# Study Guide: Designing a Two-Helix Grip on MutT

The target is the bacterial DNA mismatch repair protein MutT, an enzyme known for clearing oxidized guanine nucleotides; the sequence shown may be one domain of it. The binder is a small protein of 84 residues.

Target sequence: MTEVTKNPRVGVGVFVFKSGKFLMGKRLGSHGEGSWSVPGGHLEFSESFADTAKREVLEETGLKIKNIRFGAVTNDYFKDENKHYVTVWMVSDYESGEATILEPDKYVEQDWFDFNNLPAPLFLPWEQLLKSEFINNIRKQN

Starting binder sequence: NELSEDELDFMYFARWLVQQIADELRKQNAAASNDGGAGGELTESDRRQLEDFIQELLEQFRAYFGDDEEDEAAFAAMLRAALQ

Structure prediction before any mutation:
Amino acid sequence: MTEVTKNPRVGVGVFVFKSGKFLMGKRLGSHGEGSWSVPGGHLEFSESFADTAKREVLEETGLKIKNIRFGAVTNDYFKDENKHYVTVWMVSDYESGEATILEPDKYVEQDWFDFNNLPAPLFLPWEQLLKSEFINNIRKQN
Amino acid sequence: NELSEDELDFMYFARWLVQQIADELRKQNAAASNDGGAGGELTESDRRQLEDFIQELLEQFRAYFGDDEEDEAAFAAMLRAALQ
Repeated sequence: MTEVTKNPRVGVGVFVFKSGKFLMGKRLGSHGEGSWSVPGGHLEFSESFADTAKREVLEETGLKIKNIRFGAVTNDYFKDENKHYVTVWMVSDYESGEATILEPDKYVEQDWFDFNNLPAPLFLPWEQLLKSEFINNIRKQN
Repeated sequence: NELSEDELDFMYFARWLVQQIADELRKQNAAASNDGGAGGELTESDRRQLEDFIQELLEQFRAYFGDDEEDEAAFAAMLRAALQ
């Protein structure tokens, strides 16, 4: 009998576009430490994906965002840690504020990037994201 | 033929998640309509992305619980019901 000990967790990653670039941070203090991703966090009780996106971006960076929409979903298995995440990737536009590292226990660096100049290394879920149709669609729009 | 508790937990979680994503897409597609059209519908692009995700969930189910053609077909139909 094959045993499944846990269902996957649901994470939300948020692209915040400003002038054709999006904000990324270097992760600290959790799985994938030292790798780069967009702002994000876990889906919380009673939140929509858009609620999570708005909350996490504000909490982590101080930015307000608008035009929040679904971009992609990836199914991410961290083989060495035997962990399974489903990542819901949301897309948004910068509305106001100055990007600030507000949770320095979670992120150590932060800057704006585009798909032709991504930082390295990327957080594992980006492997699946970069293979997806989302990347083709979002590159055309920006 | 009989599904374990773990199999049922995974199937329900997967169905719930696909439904939540589909509903979010329907909601945002409805909001994009300016002329007061019918409720939001999944676009063809939405359906392709969700179908790809469903295939990954089916592969993961198969990897965890083994190859049972009837169980997989039933699970696939359950997941695809969210797209209707």

The binder meets MutT through two helices. On the target, the site combines nonpolar strand residues (Val10, Phe70, Val73, Val86, Val88, Met90) and helix residue Phe49 with polar strand residues Asn75 and His84. A loop running from Glu3 to Pro8 and the helix residue Glu133 complete it. In the starting design, helix 1 of the binder places Phe13, Leu17, Ile21 and Leu25 against the nonpolar residues, while helix 2 contributes Phe53 along with polar residues such as Gln49, Glu56 and Gln60.

Structures and outcomes alike come from computation, using scores of the modelled interface; no experiment has tested them. Each design below is compared with the parent, meaning the best design so far. Try to answer each question before reading on.

## 1. p.Phe53Tyr

Phe53 sits in helix 2 of the binder. What does a tyrosine do in its place?

Result: Predicted affinity is much lower, and the parent stays as it is. Phe53 packs against the target's Val73, Asn75 and Val86, whereas Tyr53 keeps only Val73. The binder's Gln60 also loses its hydrogen bond to the target's His84. A likely reason is that tyrosine brings a polar hydroxyl to a spot lined largely by valines.

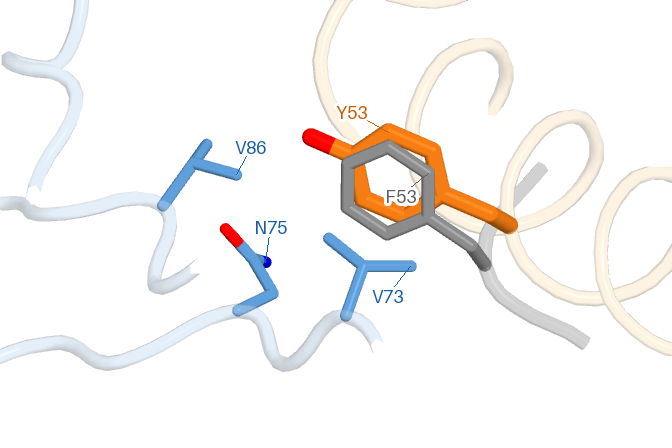
Close-up of p.Phe53Tyr, with the old side chain in gray, the new one in orange and the target's Val73, Asn75 and Val86 in blue. In every panel, a dashed line is a polar contact in that particular model; the description keeps to bonds found in a majority of the models.

## 2. p.Phe13Asn

Phe13 lies in helix 1 of the binder. Can a small polar side chain replace this aromatic one?

Result: The design is about as likely to bind as the parent, by the model, so the parent is kept. Phe13 packs on the target's Asn7, Pro8 and Val10; Asn13 touches only Asn7. Elsewhere, the binder's Asp9 gains a hydrogen bond to Asn7, and its Tyr64 and Phe65 now pack on the target's Lys6. These gains may offset the lost nonpolar contact.

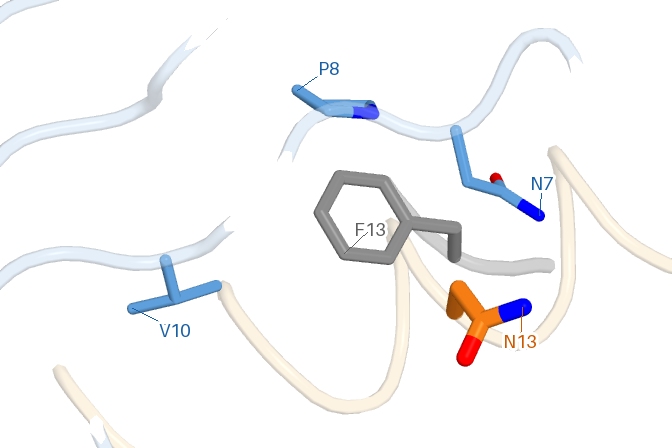
Close-up of p.Phe13Asn with the target's Asn7, Pro8 and Val10.

## 3. p.Phe13Trp

The same position now receives a larger aromatic side chain. Does the added size help or hinder?

Result: The substitution is predicted to stabilize the complex, and p.Phe13Trp joins the parent. Trp13 keeps the contacts of Phe13 with the target's Asn7, Pro8 and Val10 and adds Val86. The wider ring system probably covers more nonpolar surface without giving any up.

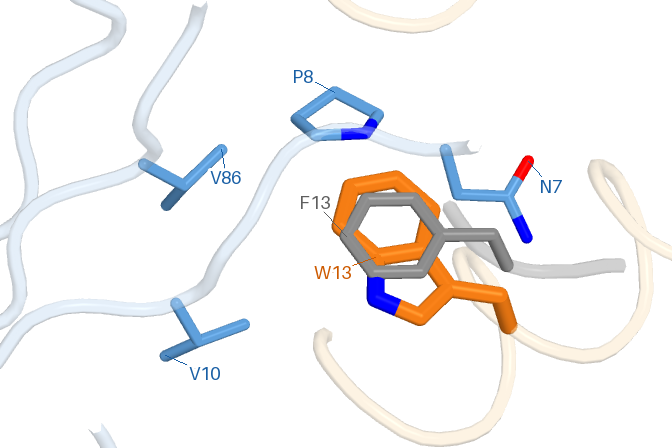
Close-up of p.Phe13Trp with the target's Asn7, Pro8, Val10 and Val86.

## 4. p.Phe53Met

Back in helix 2, methionine is nonpolar like phenylalanine but flexible and not aromatic. Is it an adequate stand-in?

Result: By the model, this design is far less likely to bind, and the parent is unchanged. Phe53 packs on the target's Val73 and Val86, while Met53 retains only Val73. The binder's Trp13 loses Val86 as well. The inference is that nonpolar character alone is not enough here, and that the rigid phenyl ring matters.

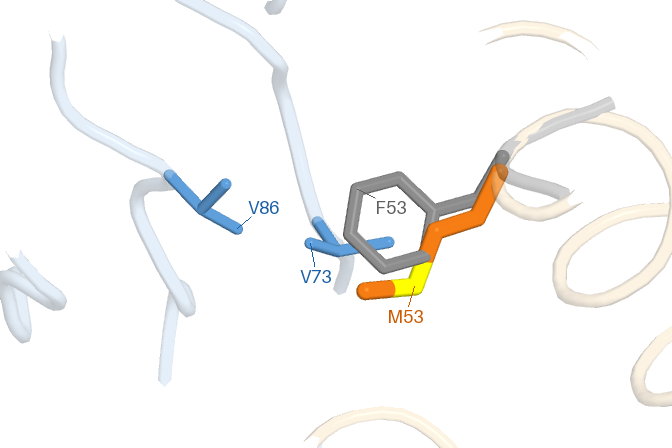
Close-up of p.Phe53Met with the target's Val73 and Val86.

## 5. p.Glu59Asp

Glu59, in helix 2 of the binder, becomes one carbon shorter and keeps its negative charge. Does the interface notice?

Result: Predicted affinity is essentially level with that of the parent, which stays in place. Neither Glu59 nor Asp59 makes a lasting contact with the target, which probably explains the small effect. The binder's Gln60 does lose its hydrogen bond to the target's His84, with no visible penalty.

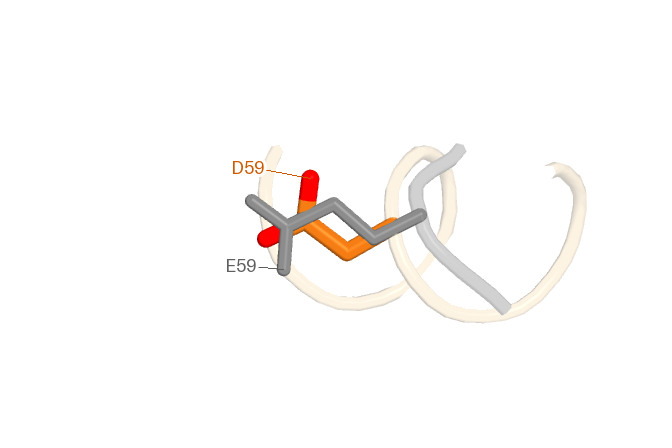
Close-up of p.Glu59Asp, where no target residue is close enough to be drawn.

## 6. p.Ile21Met/p.Glu24Tyr

Two neighbors on helix 1 change together: a branched nonpolar residue becomes a flexible one, and a charged residue becomes a large aromatic. What is the combined effect?

Result: The pair is predicted to destabilize the complex strongly, so neither substitution is carried forward. Met21 keeps the contacts of Ile21 with the target's Phe49, Phe70 and Val73. Tyr24 keeps Phe49 and Met90, adds packing on Ala50, Arg69 and Phe70, and forms a hydrogen bond to the backbone of Ile68. Yet the binder's Gln28 and Gln49 both lose Phe70. The bulk of Tyr24 may crowd them, but the two changes cannot be separated.

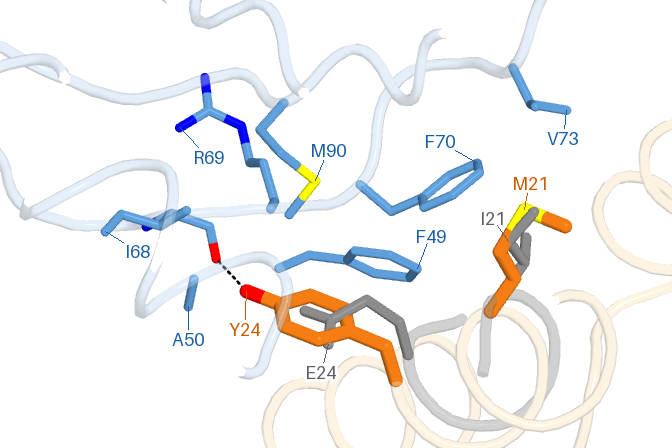
Close-up of p.Ile21Met/p.Glu24Tyr with the target's Phe49, Ala50, Ile68, Arg69, Phe70, Val73 and Met90.

## 7. p.Gln60Thr

Gln60 of helix 2 faces the polar part of the site. What follows when it becomes the shorter threonine?

Result: Predicted affinity is higher, and p.Gln60Thr enters the parent. Gln60 both packs on the target's His84 and hydrogen-bonds to it. Thr60 still packs on His84 but directs its hydrogen bond to Asn75. A compact side chain that keeps a polar group seems to suit this spot.

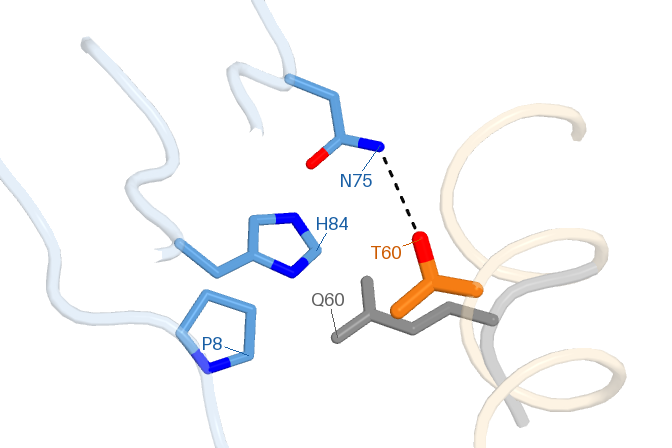
Close-up of p.Gln60Thr with the target's Pro8, Asn75 and His84.

## 8. p.Phe10Tyr/p.Glu24Met

Both positions are in helix 1. Phe10 gains a hydroxyl, and the charged Glu24 becomes nonpolar. Do the two changes add anything?

Result: The model sees no real change in the likelihood of binding, and the parent remains. Tyr10 packs on the target's Pro8 just as Phe10 does. Glu24 only grazes Phe70 and Met90, while Met24 packs on both and on Phe49. Why this extra contact brings no predicted gain is not clear from the contacts.

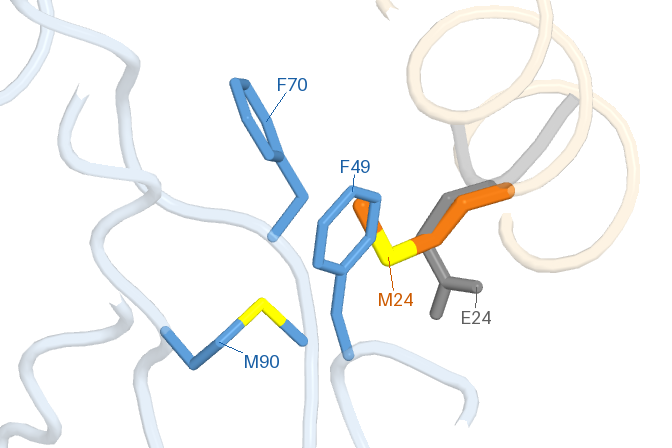
Close-up of p.Glu24Met with the target's Phe49, Phe70 and Met90.

## 9. p.Trp13Tyr/p.Phe65Leu

Trp13 is reduced to a smaller aromatic that carries a hydroxyl, while Phe65 in helix 2 becomes leucine. How does the double change fare?

Result: Predicted affinity drops sharply, and the parent keeps both original residues. Trp13 packs on the target's Asn7, Pro8, Val10 and Val86. Tyr13 holds only Asn7 and Pro8, though it gains a hydrogen bond to the backbone of Pro8. Position 65 has no lasting target contact before or after. The binder's Leu17 also loses Phe49, and its Tyr64 loses a hydrogen bond to His84. Lost nonpolar contact at position 13 is a plausible cause, though no design here tests either change alone.

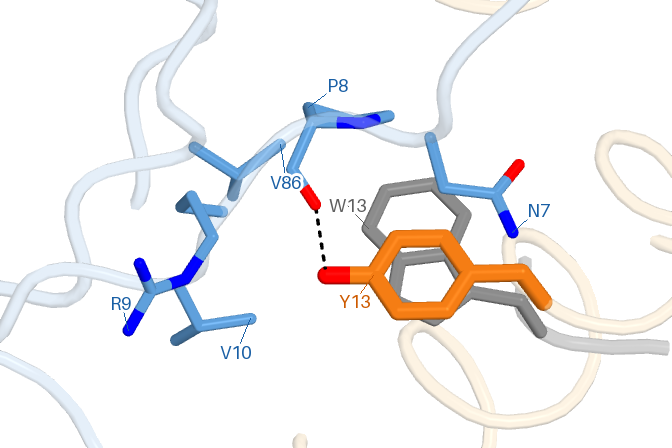
Close-up of p.Trp13Tyr with the target's Asn7, Pro8, Arg9, Val10 and Val86.

## 10. p.Ile21Phe

Ile21 sits among the target's nonpolar residues. Would a bigger, aromatic side chain fill the space better?

Result: The substitution is predicted to destabilize the complex by a wide margin, and the parent stands. Ile21 packs on the target's Phe49, Phe70 and Val73; Phe21 loses Phe49. The binder's Gln49 gives up its hydrogen bond to the backbone of Val73, while Tyr64 gains packing on Thr5. The larger ring is probably too bulky for this position.

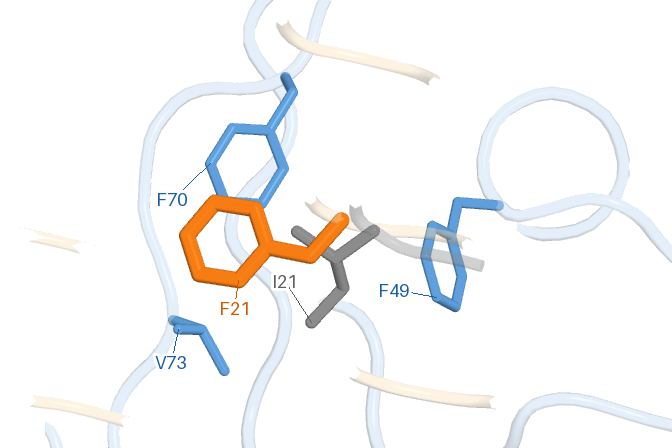
Close-up of p.Ile21Phe with the target's Phe49, Phe70 and Val73.

## 11. p.Phe53Leu/p.Glu56Pro

These two positions lie nearly one turn apart on helix 2. Leucine is nonpolar but smaller than phenylalanine, and proline is an unusual guest inside a helix. What is the outcome?

Result: This design is much less likely to bind, by the model, and the parent is retained. Phe53 packs on the target's Val73 and Val86, but Leu53 reaches only Val73. Glu56 packs on Asn75 and hydrogen-bonds to it; Pro56 keeps the packing alone. Proline tends to disrupt helices, which may add to the harm, but the shares of the two changes are unknown.

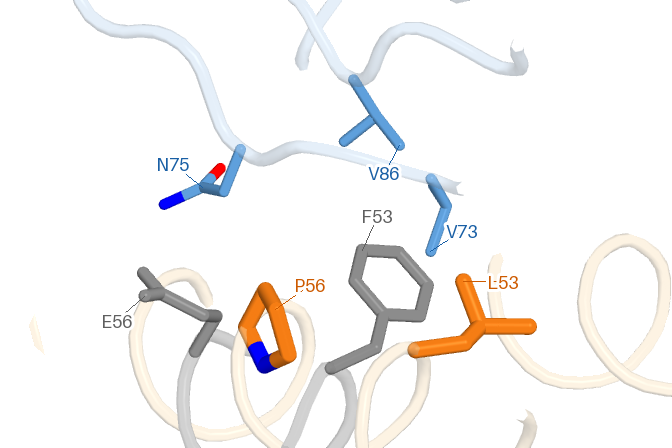
Close-up of p.Phe53Leu/p.Glu56Pro with the target's Val73, Asn75 and Val86.

## 12. p.Glu56Ser/p.Tyr64Arg

Helix 2 changes at two places: a charged residue becomes small and polar, and an aromatic becomes long and positively charged. Does the pair help?

Result: The pair is predicted to stabilize the complex, and both substitutions join the parent. Ser56 keeps the packing and hydrogen bond that Glu56 has with the target's Asn75, and its own backbone adds another hydrogen bond to that residue. Tyr64 hydrogen-bonds to His84; Arg64 instead packs on Val4 and Lys6 and hydrogen-bonds to their backbones. Arginine's length and polarity plausibly suit the loop, but the gain belongs to the pair.

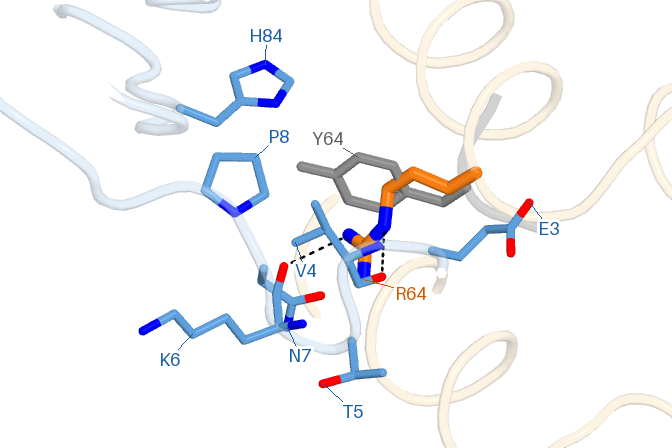
Close-up of p.Tyr64Arg with the target's Glu3, Val4, Thr5, Lys6, Asn7, Pro8 and His84.

## 13. p.Asp52Arg

Asp52, in helix 2, has its charge reversed. Does that matter?

Result: Predicted affinity stays about where it was, so the parent is unchanged. Neither residue makes a lasting contact with the target, a likely reason for the flat outcome. The binder's Arg64 loses its hydrogen bond to the backbone of the target's Val4, at no evident cost.

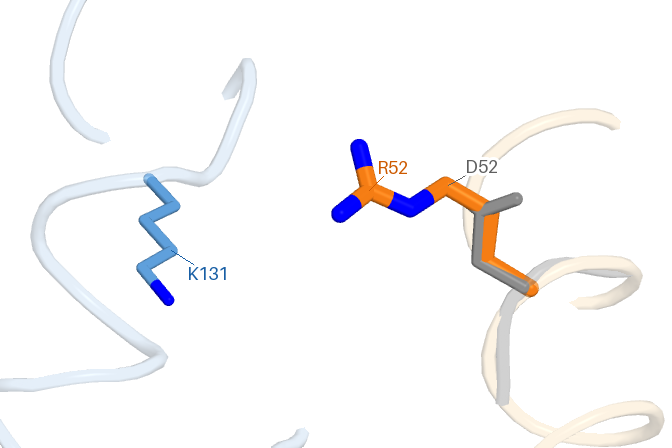
Close-up of p.Asp52Arg with the target's Lys131.

## 14. p.Gln20Leu

Gln20 of helix 1 rests on an aromatic residue of the target. Does a nonpolar side chain do better there?

Result: The complex is predicted to be neither stabilized nor destabilized, and the parent remains. Gln20 and Leu20 both pack on the target's Phe49. The binder's Leu17, however, loses its own contact with Phe49, which may cancel any benefit of the more nonpolar side chain.

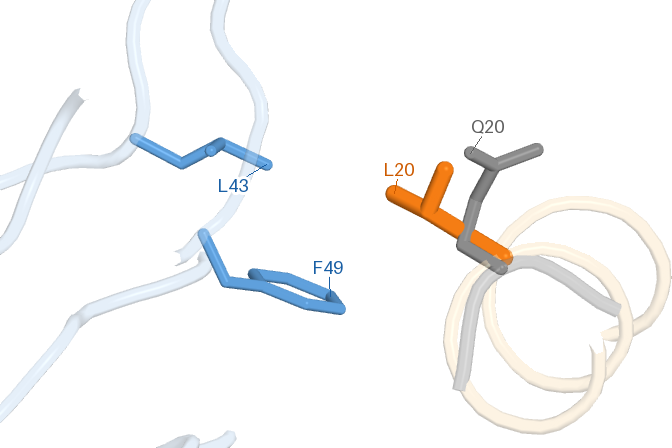
Close-up of p.Gln20Leu with the target's Leu43 and Phe49.

## 15. p.Asp6Lys/p.Arg48Lys

In helix 1, Asp6 switches charge. In helix 2, Arg48 becomes another positively charged residue. Do these exchanges shift the balance?

Result: By the model, binding is about as likely as before, and the parent is kept. Asp6 has no lasting target contact, and Lys6 of the binder makes only a fleeting one with the target's Thr5. Arg48 forms a salt bridge with Glu133 that Lys48 does not. That salt bridge may contribute little, although the change at position 6 could be masking a loss.

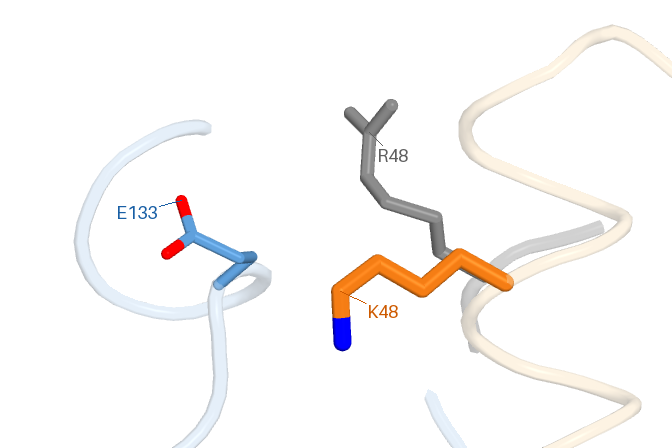
Close-up of p.Arg48Lys with the target's Glu133.

## 16. p.Ile21Val/p.Gln28Val

Both substitutions put valine into helix 1, one for a slightly larger nonpolar residue and one for a polar residue. What happens to binding?

Result: Predicted affinity is nearly the same, and the parent carries on. Val21 keeps the target's Phe70 and Val73 but loses Phe49. Val28 packs on Phe70, giving up the packing of Gln28 on Arg69 and its hydrogen bond to the backbone of Phe70. The binder's Glu24 gains Phe70, while Leu17 loses Phe49 and Gln49 loses Phe70 and Ala72. The contacts alone would suggest a loss, so they do not explain the level outcome.

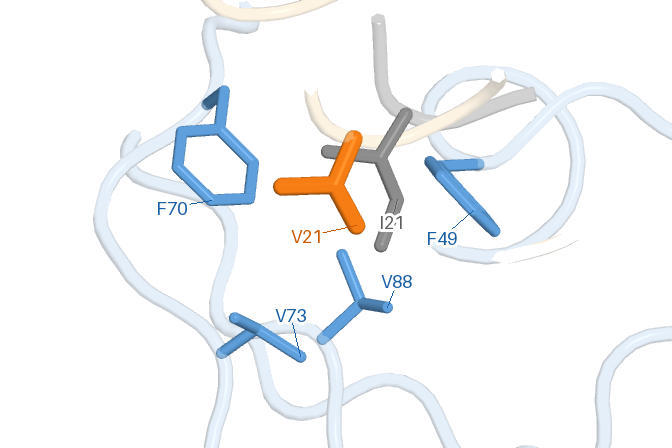
Close-up of p.Ile21Val with the target's Phe49, Phe70, Val73 and Val88.

## 17. p.Ser56Tyr

Ser56 is small and polar. Tyrosine also has a hydroxyl, but on a large ring. Can it serve the same role?

Result: The substitution is predicted to destabilize the complex severely, and Ser56 stays in the parent. Tyr56 packs on the target's Asn75 and His84 and hydrogen-bonds to both, but the hydrogen bond from the backbone of residue 56 disappears. The binder's Glu24 loses Phe49, and Arg64 loses its bond to the backbone of Val4. The large ring probably disturbs a close fit, outweighing its new contacts.

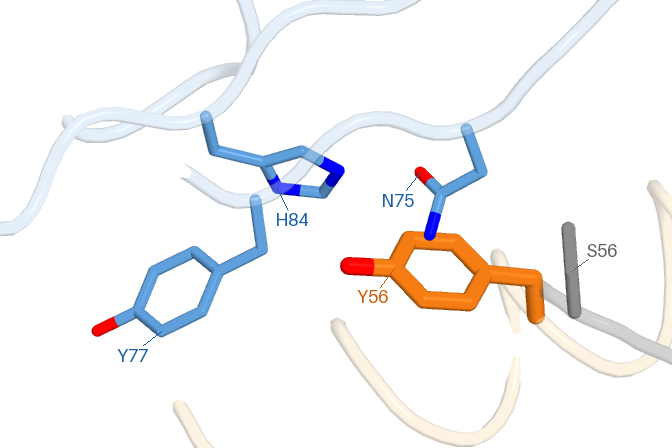
Close-up of p.Ser56Tyr with the target's Asn75, Tyr77 and His84.

## 18. p.Glu5Asp/p.Gln20Ala

Two residues of helix 1 become smaller. Is anything lost?

Result: The model rates this design and the parent about equally likely to bind, so the parent stays. Position 5 has no lasting target contact with either residue. Ala20 still packs on the target's Phe49, as Gln20 does, which may be why the trimming is tolerated.

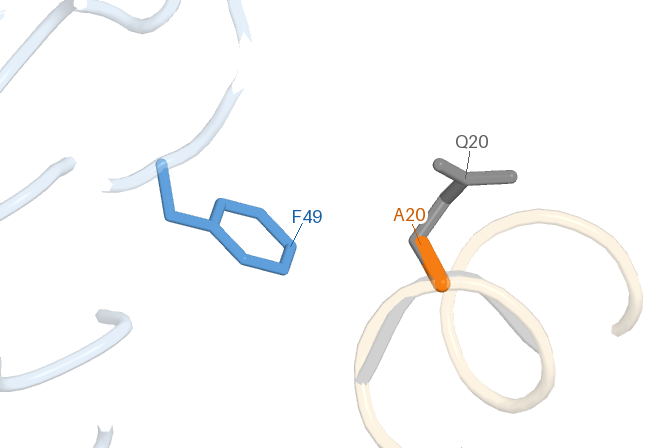
Close-up of p.Gln20Ala with the target's Phe49.

## 19. p.Ser45Ala

Ser45, in helix 2, loses its hydroxyl. How much does that group contribute?

Result: Predicted affinity does not move appreciably, and the parent is kept. Ser45 hydrogen-bonds to the target's Glu133, while Ala45 makes no lasting contact. This single polar bond therefore seems to add little to the modelled interface.

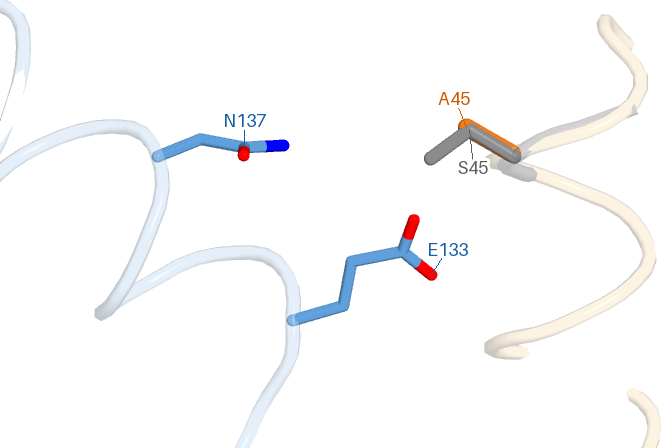
Close-up of p.Ser45Ala with the target's Glu133 and Asn137.

## The best design

The best design carries p.Phe13Trp, p.Glu56Ser, p.Gln60Thr and p.Tyr64Arg, and its predicted affinity is far higher than that of the starting design.

Final binder sequence: NELSEDELDFMYWARWLVQQIADELRKQNAAASNDGGAGGELTESDRRQLEDFIQSLLETFRARFGDDEEDEAAFAAMLRAALQ

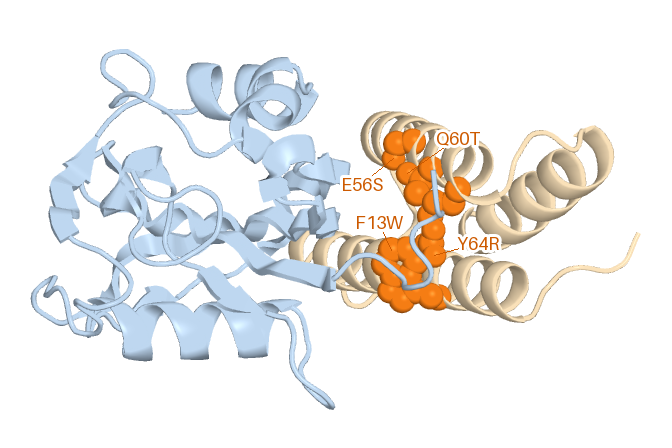
The whole final complex, with the target in pale blue, the binder in pale orange and the side chains that differ from the start as orange spheres.

## What this target wants from a binder

The predictions favor a nonpolar core with closely fitted polar contacts beside it. Position 53 is the strictest: phenylalanine reaches both Val73 and Val86 of the target, and every replacement tried loses Val86 and fares far worse, though leucine was tested only alongside a proline. Position 13 favors tryptophan, which spans Asn7, Pro8, Val10 and Val86. Position 21 favors a branched nonpolar residue of modest size: isoleucine works, valine is tolerated alongside a change at position 28, and phenylalanine is strongly disfavored.

Near Asn75 and His84, small polar side chains look best. Threonine at position 60 is favored on its own evidence. Serine at 56 and arginine at 64, which reaches the loop backbone at Val4 and Lys6, were favored only as a pair.

Other positions are forgiving. Position 20 accepts glutamine or leucine, and alanine in a paired test, while the polar contacts to Glu133 appear to matter little.

The predictions advise against bulky aromatics at positions 21 and 56, and against a hydroxyl on the ring at 53. They also caution against counting new contacts as progress: tyrosine at 56, and the pair that placed tyrosine at 24, both gained contacts and still fared far worse.